# Shaping a nanobody against a SpoOM protein

The target is a SpoOM protein from Nannocystis, possibly a single domain of it. The site lies mostly on strands, where valines, prolines and other nonpolar residues sit among charged and polar ones.

Target sequence: MSFIDRIKHAIVGNGEGIALRDLQTAVRAGEDLRGTLELVGGEHDVNLEGVLLRLDEERLIYDNPRHGDFDFWREAAAVTIPLGRSLAPGERLQVPVVLRLPPDLEPSATHRRYRVTAKLQASGRHPKASALVDVVA

Starting nanobody: EVQLVESGGGVVQPGGSLRLSCAASGFIFSLAFMYWYRQAAGIERELIASILDDGESHYVDSVKGRFTISRDNSENTMYLQMNSLRAEDTGLYYCAALVRRGGRYKFYWGQGTLVTVSS

Computed backbone of the complex, before any changes:
């Protein structure tokens, strides 16, 4: 049984606000990860071409001299949504997104975590927001 | 083959209403996220409304309260009810879908239907 929870993260891109809203916190391999992106205008107009949503597998390598660091091993899934508009200061835009998880993805564990990242494809800058997702068996 | 066919565009006076339809085929409609875009002369297509597979809807500020997106999964059709139309609503309106193909989601476009708001 998958749990459907909402994740809110704001990782401020360079001047623009981007957040992952209503994102599931847990999902099974072979199923869909659903959520909504919320874009909030920064101090200037910005032209938006699209958004890339990506799920990455990250591993903790205990033999790494930087104990506790995760290596970014691979992209597990990705999708791009066109936007084709500008975003004015203070303007909000919500974009529903869905990402299919490969069926052979290994479950989350102490040494393996998954991160969903939304990368905003804007003129000159690519603001990002991310959240951890629990891949369950 | 994925197909999205818009209809319902036309000429309407300011303050008037139109209802656009998007007939879909070639994929499982009930599982797709659906979107409306519009394109005014000289600018890129812009997202204006979206509807998830469960019917949850989102709108840009310029159309909130005036436009309503909906879907009828039994007829594989998405709709856009446009009320209180303004001159700035003039443009081509495109249906779009995020559809699962080959183990990933892919974005597909319709052909567009023209809406003209003029006196």

Residues are numbered sequentially along each chain, not by an antibody scheme. All structures and binding outcomes here are computed rather than measured.

## 1. Y35W/S50N/Y105M

Problem: The binder's Tyr35 (CDR1) hydrogen-bonds to the backbone of target Pro96, its Ser50 (CDR2) rests against that proline, and its Tyr105 (CDR3) hydrogen-bonds to target Asp32. Is predicted binding increased, decreased or unchanged by Y35W/S50N/Y105M?

Solution: Decreased. No reliable pose emerges, and the three replacements cannot be judged separately.

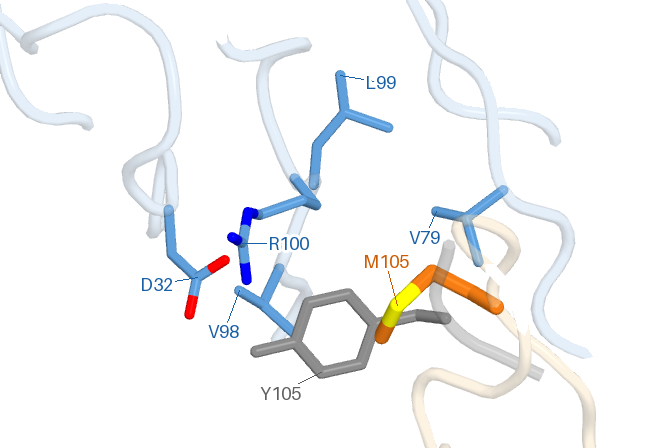
Y105M overlaid on the earlier pose, with the old side chain gray, the new one orange, and target residues including Asp32 and Val98 blue. Only one of the repeated predictions is pictured each time, with dashes for its possible hydrogen bonds; the description keeps to bonds found in a majority of the models.

## 2. H58N

Problem: The binder's His58, in CDR2, hydrogen-bonds to target Gln94 and touches Pro96. Is H58N worth synthesizing for tighter binding?

Solution: No, it is predicted to bind worse. Its placement is uncertain, but the shorter asparagine may reproduce histidine's contacts poorly.

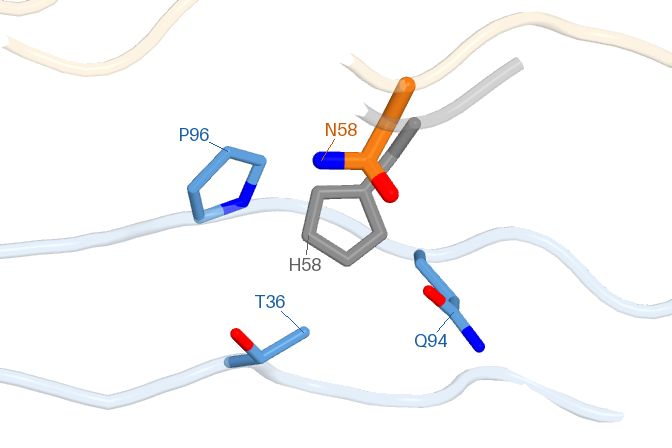
H58N beside target Gln94 and Pro96.

## 3. F33H

Problem: Phe33, in the binder's CDR1, lies against target Pro96, Val97 and Val98. Does F33H hurt or help?

Solution: It hurts predicted binding greatly. The model settles on no clear pose; a polar ring probably suits this nonpolar patch badly.

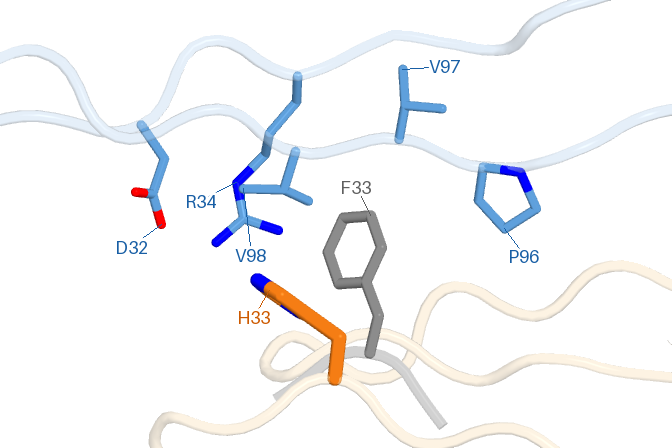
F33H near target Pro96, Val97 and Val98.

## 4. Y105R

Problem: Besides bonding to target Asp32, the binder's Tyr105 covers target Val98, Leu99 and Arg100. Does Y105R raise predicted binding, lower it or leave it alone?

Solution: It lowers it, and the new contacts are unresolved. Arginine could pair with the aspartate, but it gives up the ring and may repel target Arg100.

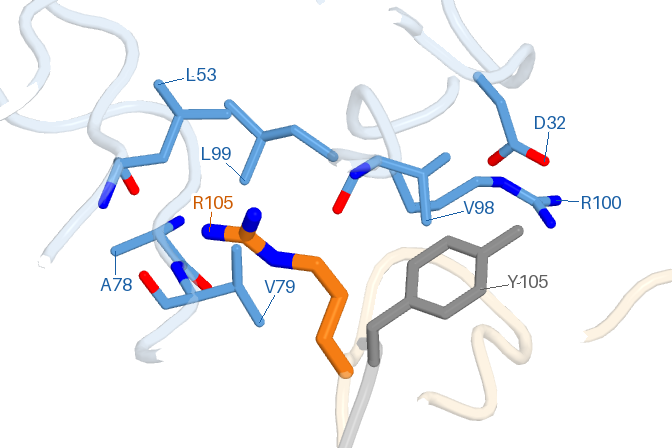
Y105R on the earlier pose, with target Asp32, Val98 and Arg100.

## 5. H58L

Problem: H58L puts a nonpolar side chain where the binder's His58 meets target Gln94 and Pro96. Should we make it to gain affinity?

Solution: No, weaker binding is expected. There is no dependable pose, though leucine's side chain cannot hydrogen-bond to the glutamine, which may matter in this design.

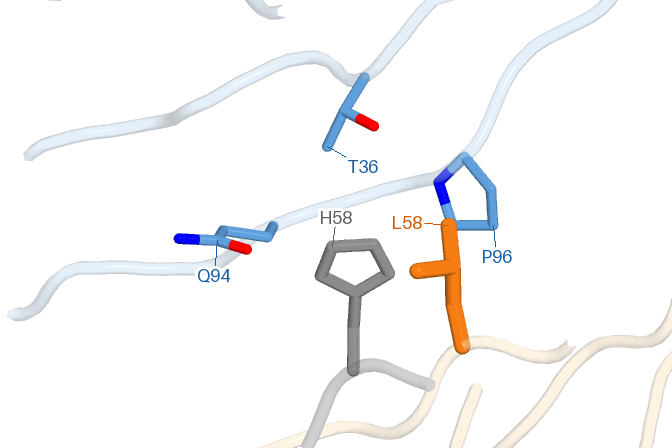
H58L with target Thr36, Gln94 and Pro96.

## 6. F107Y

Problem: The binder's Phe107, in CDR3, sits against target Ile81 and Pro82. Is F107Y a help or a hindrance?

Solution: A hindrance to predicted binding. The geometry is uncertain, but burying a hydroxyl against these nonpolar residues could be costly.

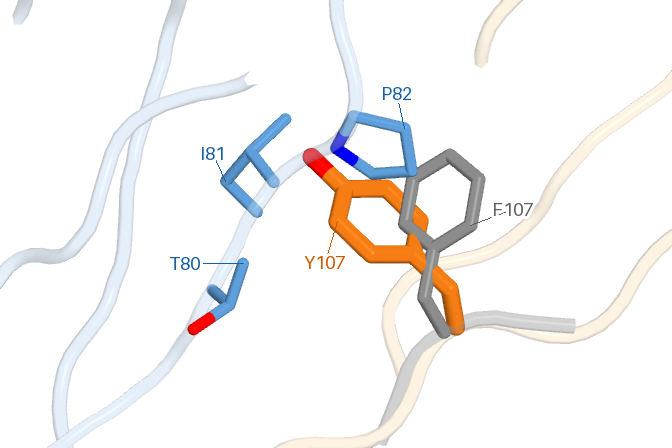
F107Y on the earlier pose, beside target Ile81 and Pro82.

## 7. S50R

Problem: The binder's small Ser50 touches target Pro96. How would you classify the effect of S50R on binding?

Solution: A large predicted decrease, with no trustworthy pose. A long, charged side chain probably cannot fit where serine meets the proline.

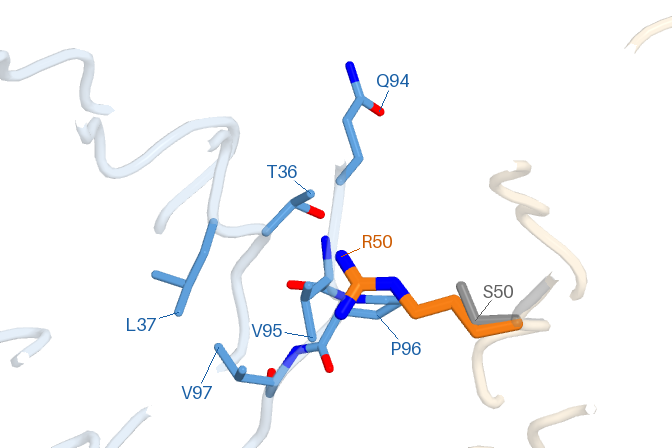
S50R on the earlier pose, near target Gln94, Val95 and Pro96.

## 8. S50G/H58M/F107M

Problem: The binder's Ser50 and His58 both touch target Pro96, while its Phe107 meets target Ile81 and Pro82. Does S50G/H58M/F107M merit synthesis?

Solution: No, its computed binding is far worse. Both patches may be disturbed, but the pose is unclear and no single replacement can be blamed.

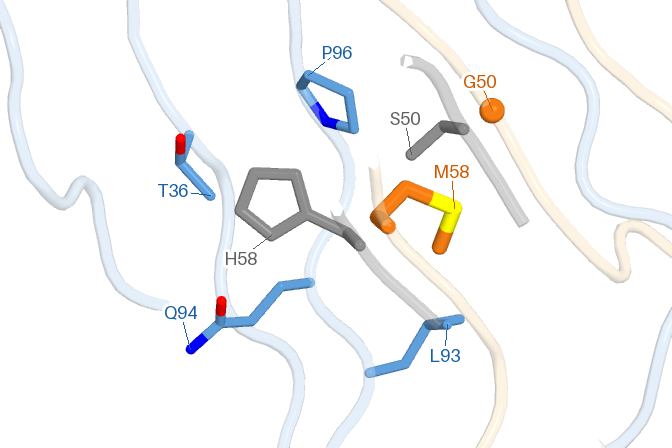
H58M and S50G with target Gln94 and Pro96.

## 9. Y35G

Problem: The binder's Tyr35 hydrogen-bonds to the target backbone at Pro96. Does Y35G help or hurt?

Solution: It hurts, by prediction. The variant cannot be placed reliably, but glycine has no side chain to reach that backbone and probably leaves a gap.

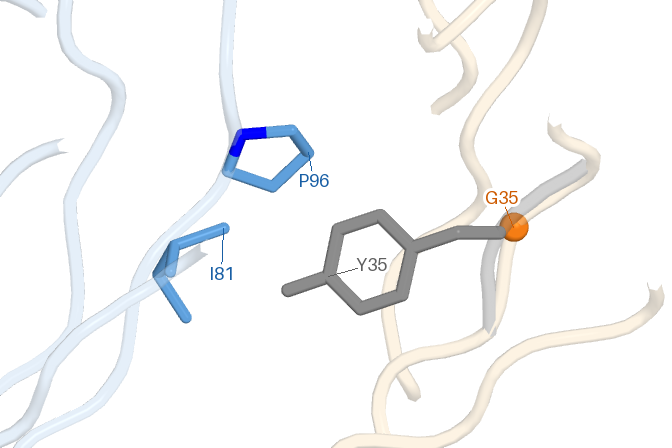
Y35G on the earlier pose, with target Ile81 and Pro96.

## 10. Y35H/Y105P/F107L

Problem: The binder's Tyr35, Tyr105 and Phe107 meet the target around Pro96, Val98 and Ile81, respectively. Does binding rise, fall or hold with Y35H/Y105P/F107L?

Solution: Predicted binding falls sharply, and no convincing complex results. Changing three aromatic contacts may remove too much of the interface, though their shares are unknown.

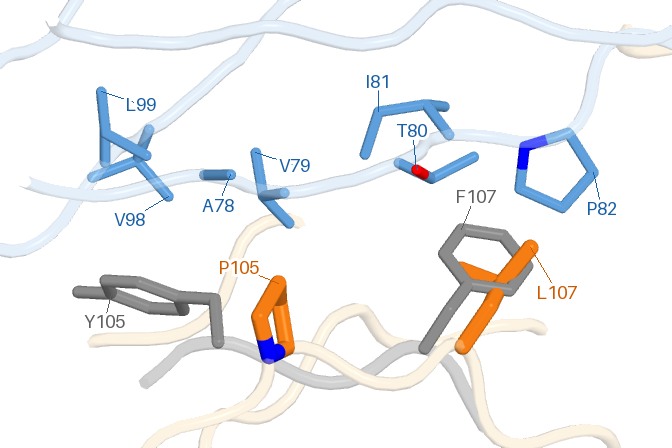
Y105P and F107L on the earlier pose, near target Ile81, Pro82 and Val98.

## 11. Y35N/S50F/R100K

Problem: The binder's Tyr35 and Ser50 contact target Pro96, and its CDR3 Arg100 lies against the target's own Arg100. Is Y35N/S50F/R100K worth making?

Solution: No, it is expected to bind far worse, and its pose is undetermined. Asparagine may fall short and phenylalanine may crowd the proline, while lysine keeps the positive charge.

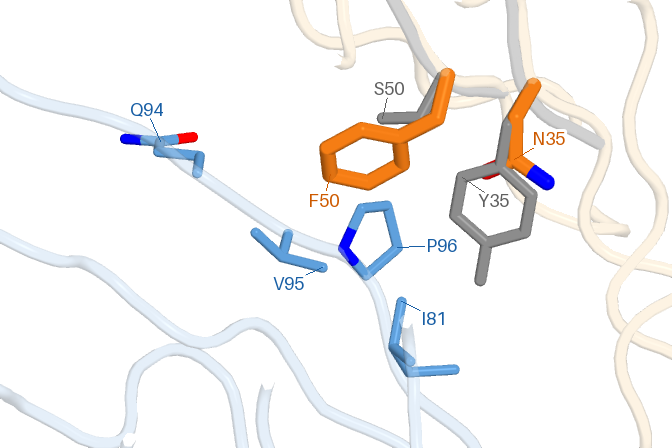
S50F and Y35N on the earlier pose, with target Ile81 and Pro96.

## 12. G103D

Problem: Gly103, in the binder's CDR3, only grazes target Arg100. Does G103D hurt or help?

Solution: It helps predicted binding and is carried forward. The binder's Asp103 now rests against target Pro103. That contact may contribute, as may a negative charge near the two arginines.

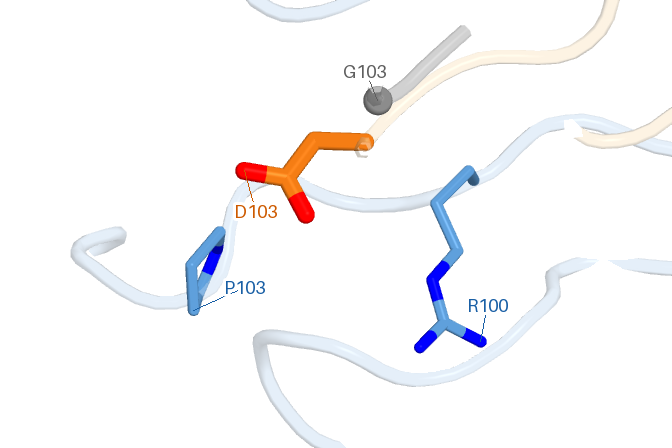
G103D beside target Arg100 and Pro103.

## 13. H58N

Problem: In the best design so far, which carries G103D, His58 still bonds to target Gln94 and touches Pro96. Is binding increased, decreased or unchanged by H58N?

Solution: Decreased, in the prediction. The binder's Asn58 touches target Gln94 but loses the hydrogen bond and the proline contact, a plausible cost in this setting.

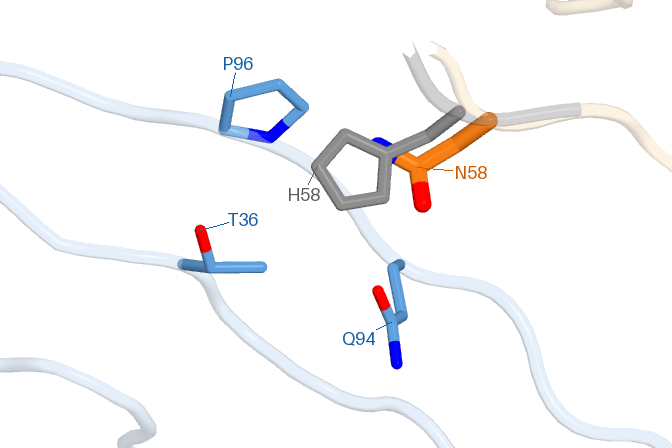
H58N near target Thr36, Gln94 and Pro96.

## 14. Y105P

Problem: The binder's Tyr105 spans target Asp32, Val98, Leu99 and Arg100. Would you synthesize Y105P for tighter binding?

Solution: No, modelled binding is far worse, with no credible pose. Proline lacks both aromatic ring and hydroxyl, and may also distort CDR3.

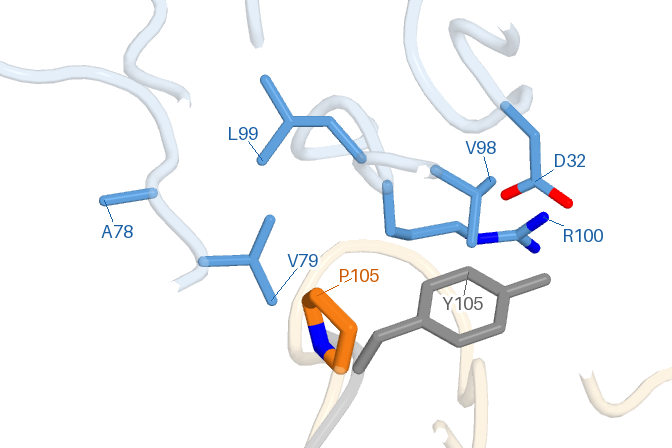
Y105P on the earlier pose, with target Asp32, Val98 and Leu99.

## 15. L52I/H58N/V99T

Problem: In the binder's CDR2, Leu52 touches target Pro96 and His58 bonds to target Gln94; its CDR3 Val99 makes no lasting target contact. Does L52I/H58N/V99T help or hurt?

Solution: It helps predicted binding, and all three replacements join the best design so far. In the binder, Ile52 stays on the proline, Asn58 touches the glutamine without bonding, and Thr99 still lacks a steady partner. Binder Tyr35 gains packing against target Pro96, while binder Leu98 and Asp103 lose contact with target Val79 and Pro103, respectively.

Since H58N alone fares worse, the gain likely involves L52I, V99T or both, perhaps by adjusting the loops. The contacts do not settle it.

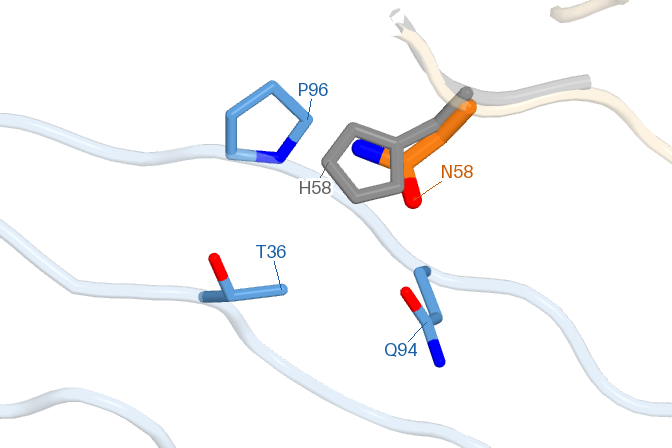
H58N with target Gln94 and Pro96.

## 16. N58H

Problem: The binder's Asn58 now lies against target Gln94. Does the reversal N58H strengthen binding, weaken it or leave it unchanged?

Solution: Predicted binding is about unchanged, so asparagine stays. Histidine regains the hydrogen bond but not the contact with target Pro96, suggesting that the bond alone adds little here.

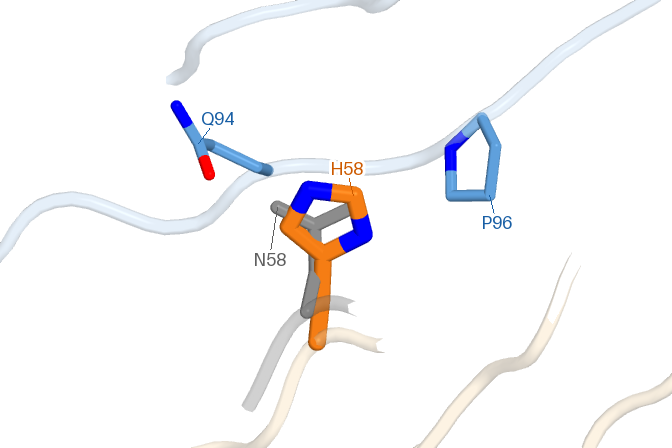
N58H beside target Gln94 and Pro96.

## 17. D103G

Problem: The binder's Asp103 now only brushes target Arg100. Is D103G worth synthesizing for tighter binding?

Solution: Probably not; computed binding looks about the same, and aspartate stays. Glycine makes the same glancing contact. With the target Pro103 contact already gone, there may be little to lose.

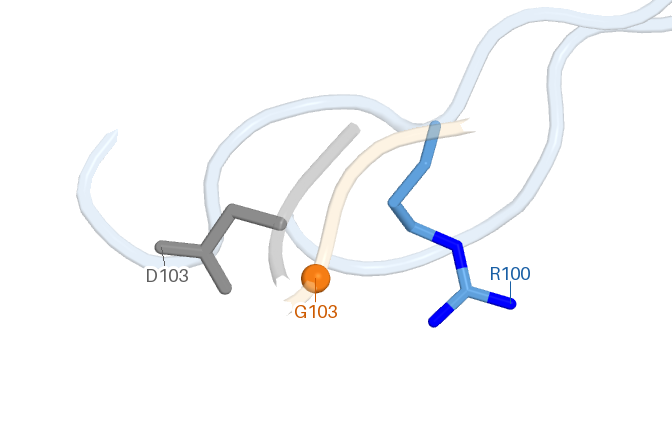
D103G near target Arg100.

## 18. F33L

Problem: The binder's Phe33 now touches target Arg34 as well as Pro96, Val97 and Val98. Does F33L hurt or help?

Solution: It helps predicted binding greatly and is kept. The binder's Leu33 retains the three nonpolar contacts and drops the one with the arginine. Binder Leu31 gains a backbone hydrogen bond to target Arg34, while binder Tyr35 and Leu98 reach target Ile81 and Val79, respectively. Leucine is nonpolar, unlike histidine, and smaller than phenylalanine, which may let the surrounding residues settle closer.

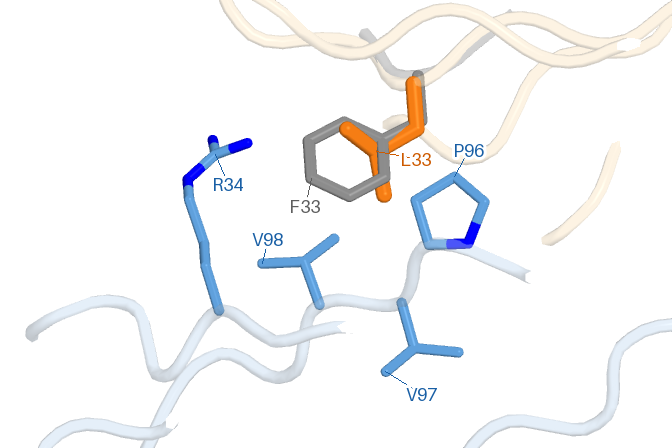
F33L with target Arg34, Pro96, Val97 and Val98.

## What this target wants from a binder

The best design overall carries F33L/L52I/H58N/V99T/G103D. It is predicted to bind far better than the start, with a confidently modelled interface.

Final nanobody: EVQLVESGGGVVQPGGSLRLSCAASGFIFSLALMYWYRQAAGIERELIASIIDDGESNYVDSVKGRFTISRDNSENTMYLQMNSLRAEDTGLYYCAALTRRGDRYKFYWGQGTLVTVSS

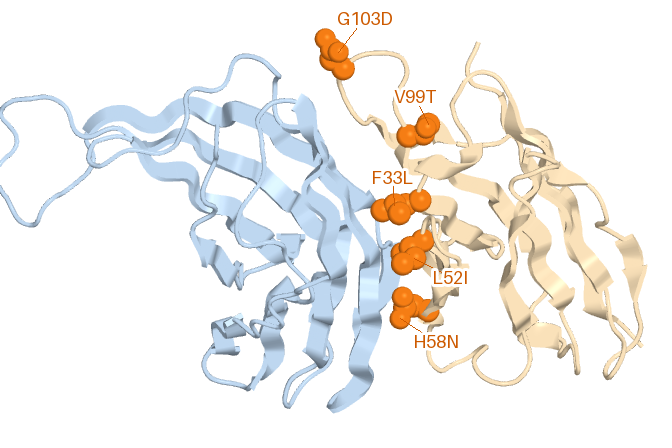
The whole final complex, with the target pale blue, the binder pale orange and side chains that differ from the start as orange spheres.

The predictions favor close nonpolar packing over target Pro96 to Val98. At binder position 33, leucine does best and polar histidine does poorly. Beside it they favor binder Tyr35, which reaches the target backbone, and a small serine at 50 rather than arginine. Isoleucine at 52 and threonine at 99 are supported only as part of a combination.

In the binder's CDR3, they favor Tyr105, which covers target Val98 to Arg100 and ends up hydrogen-bonded to target Asp32 and Arg34, and Phe107 against target Ile81 and Pro82. Binder positions 58 and 103 depend on context: histidine and aspartate are preferred earlier but make little difference later, although the final model pairs Asp103 with target Arg100.

Other modelled contacts remain untested. Binder framework residues Tyr37 and Leu47 bond to the target backbone at Pro82 and Leu83, and binder Glu46 and Asp53 form salt bridges with target Arg85 and Arg34.

Overall, the predictions favor a binder that avoids polarity at 33, glycine at 35, a bulky charge at 50, arginine or proline at 105, and an added hydroxyl at 107.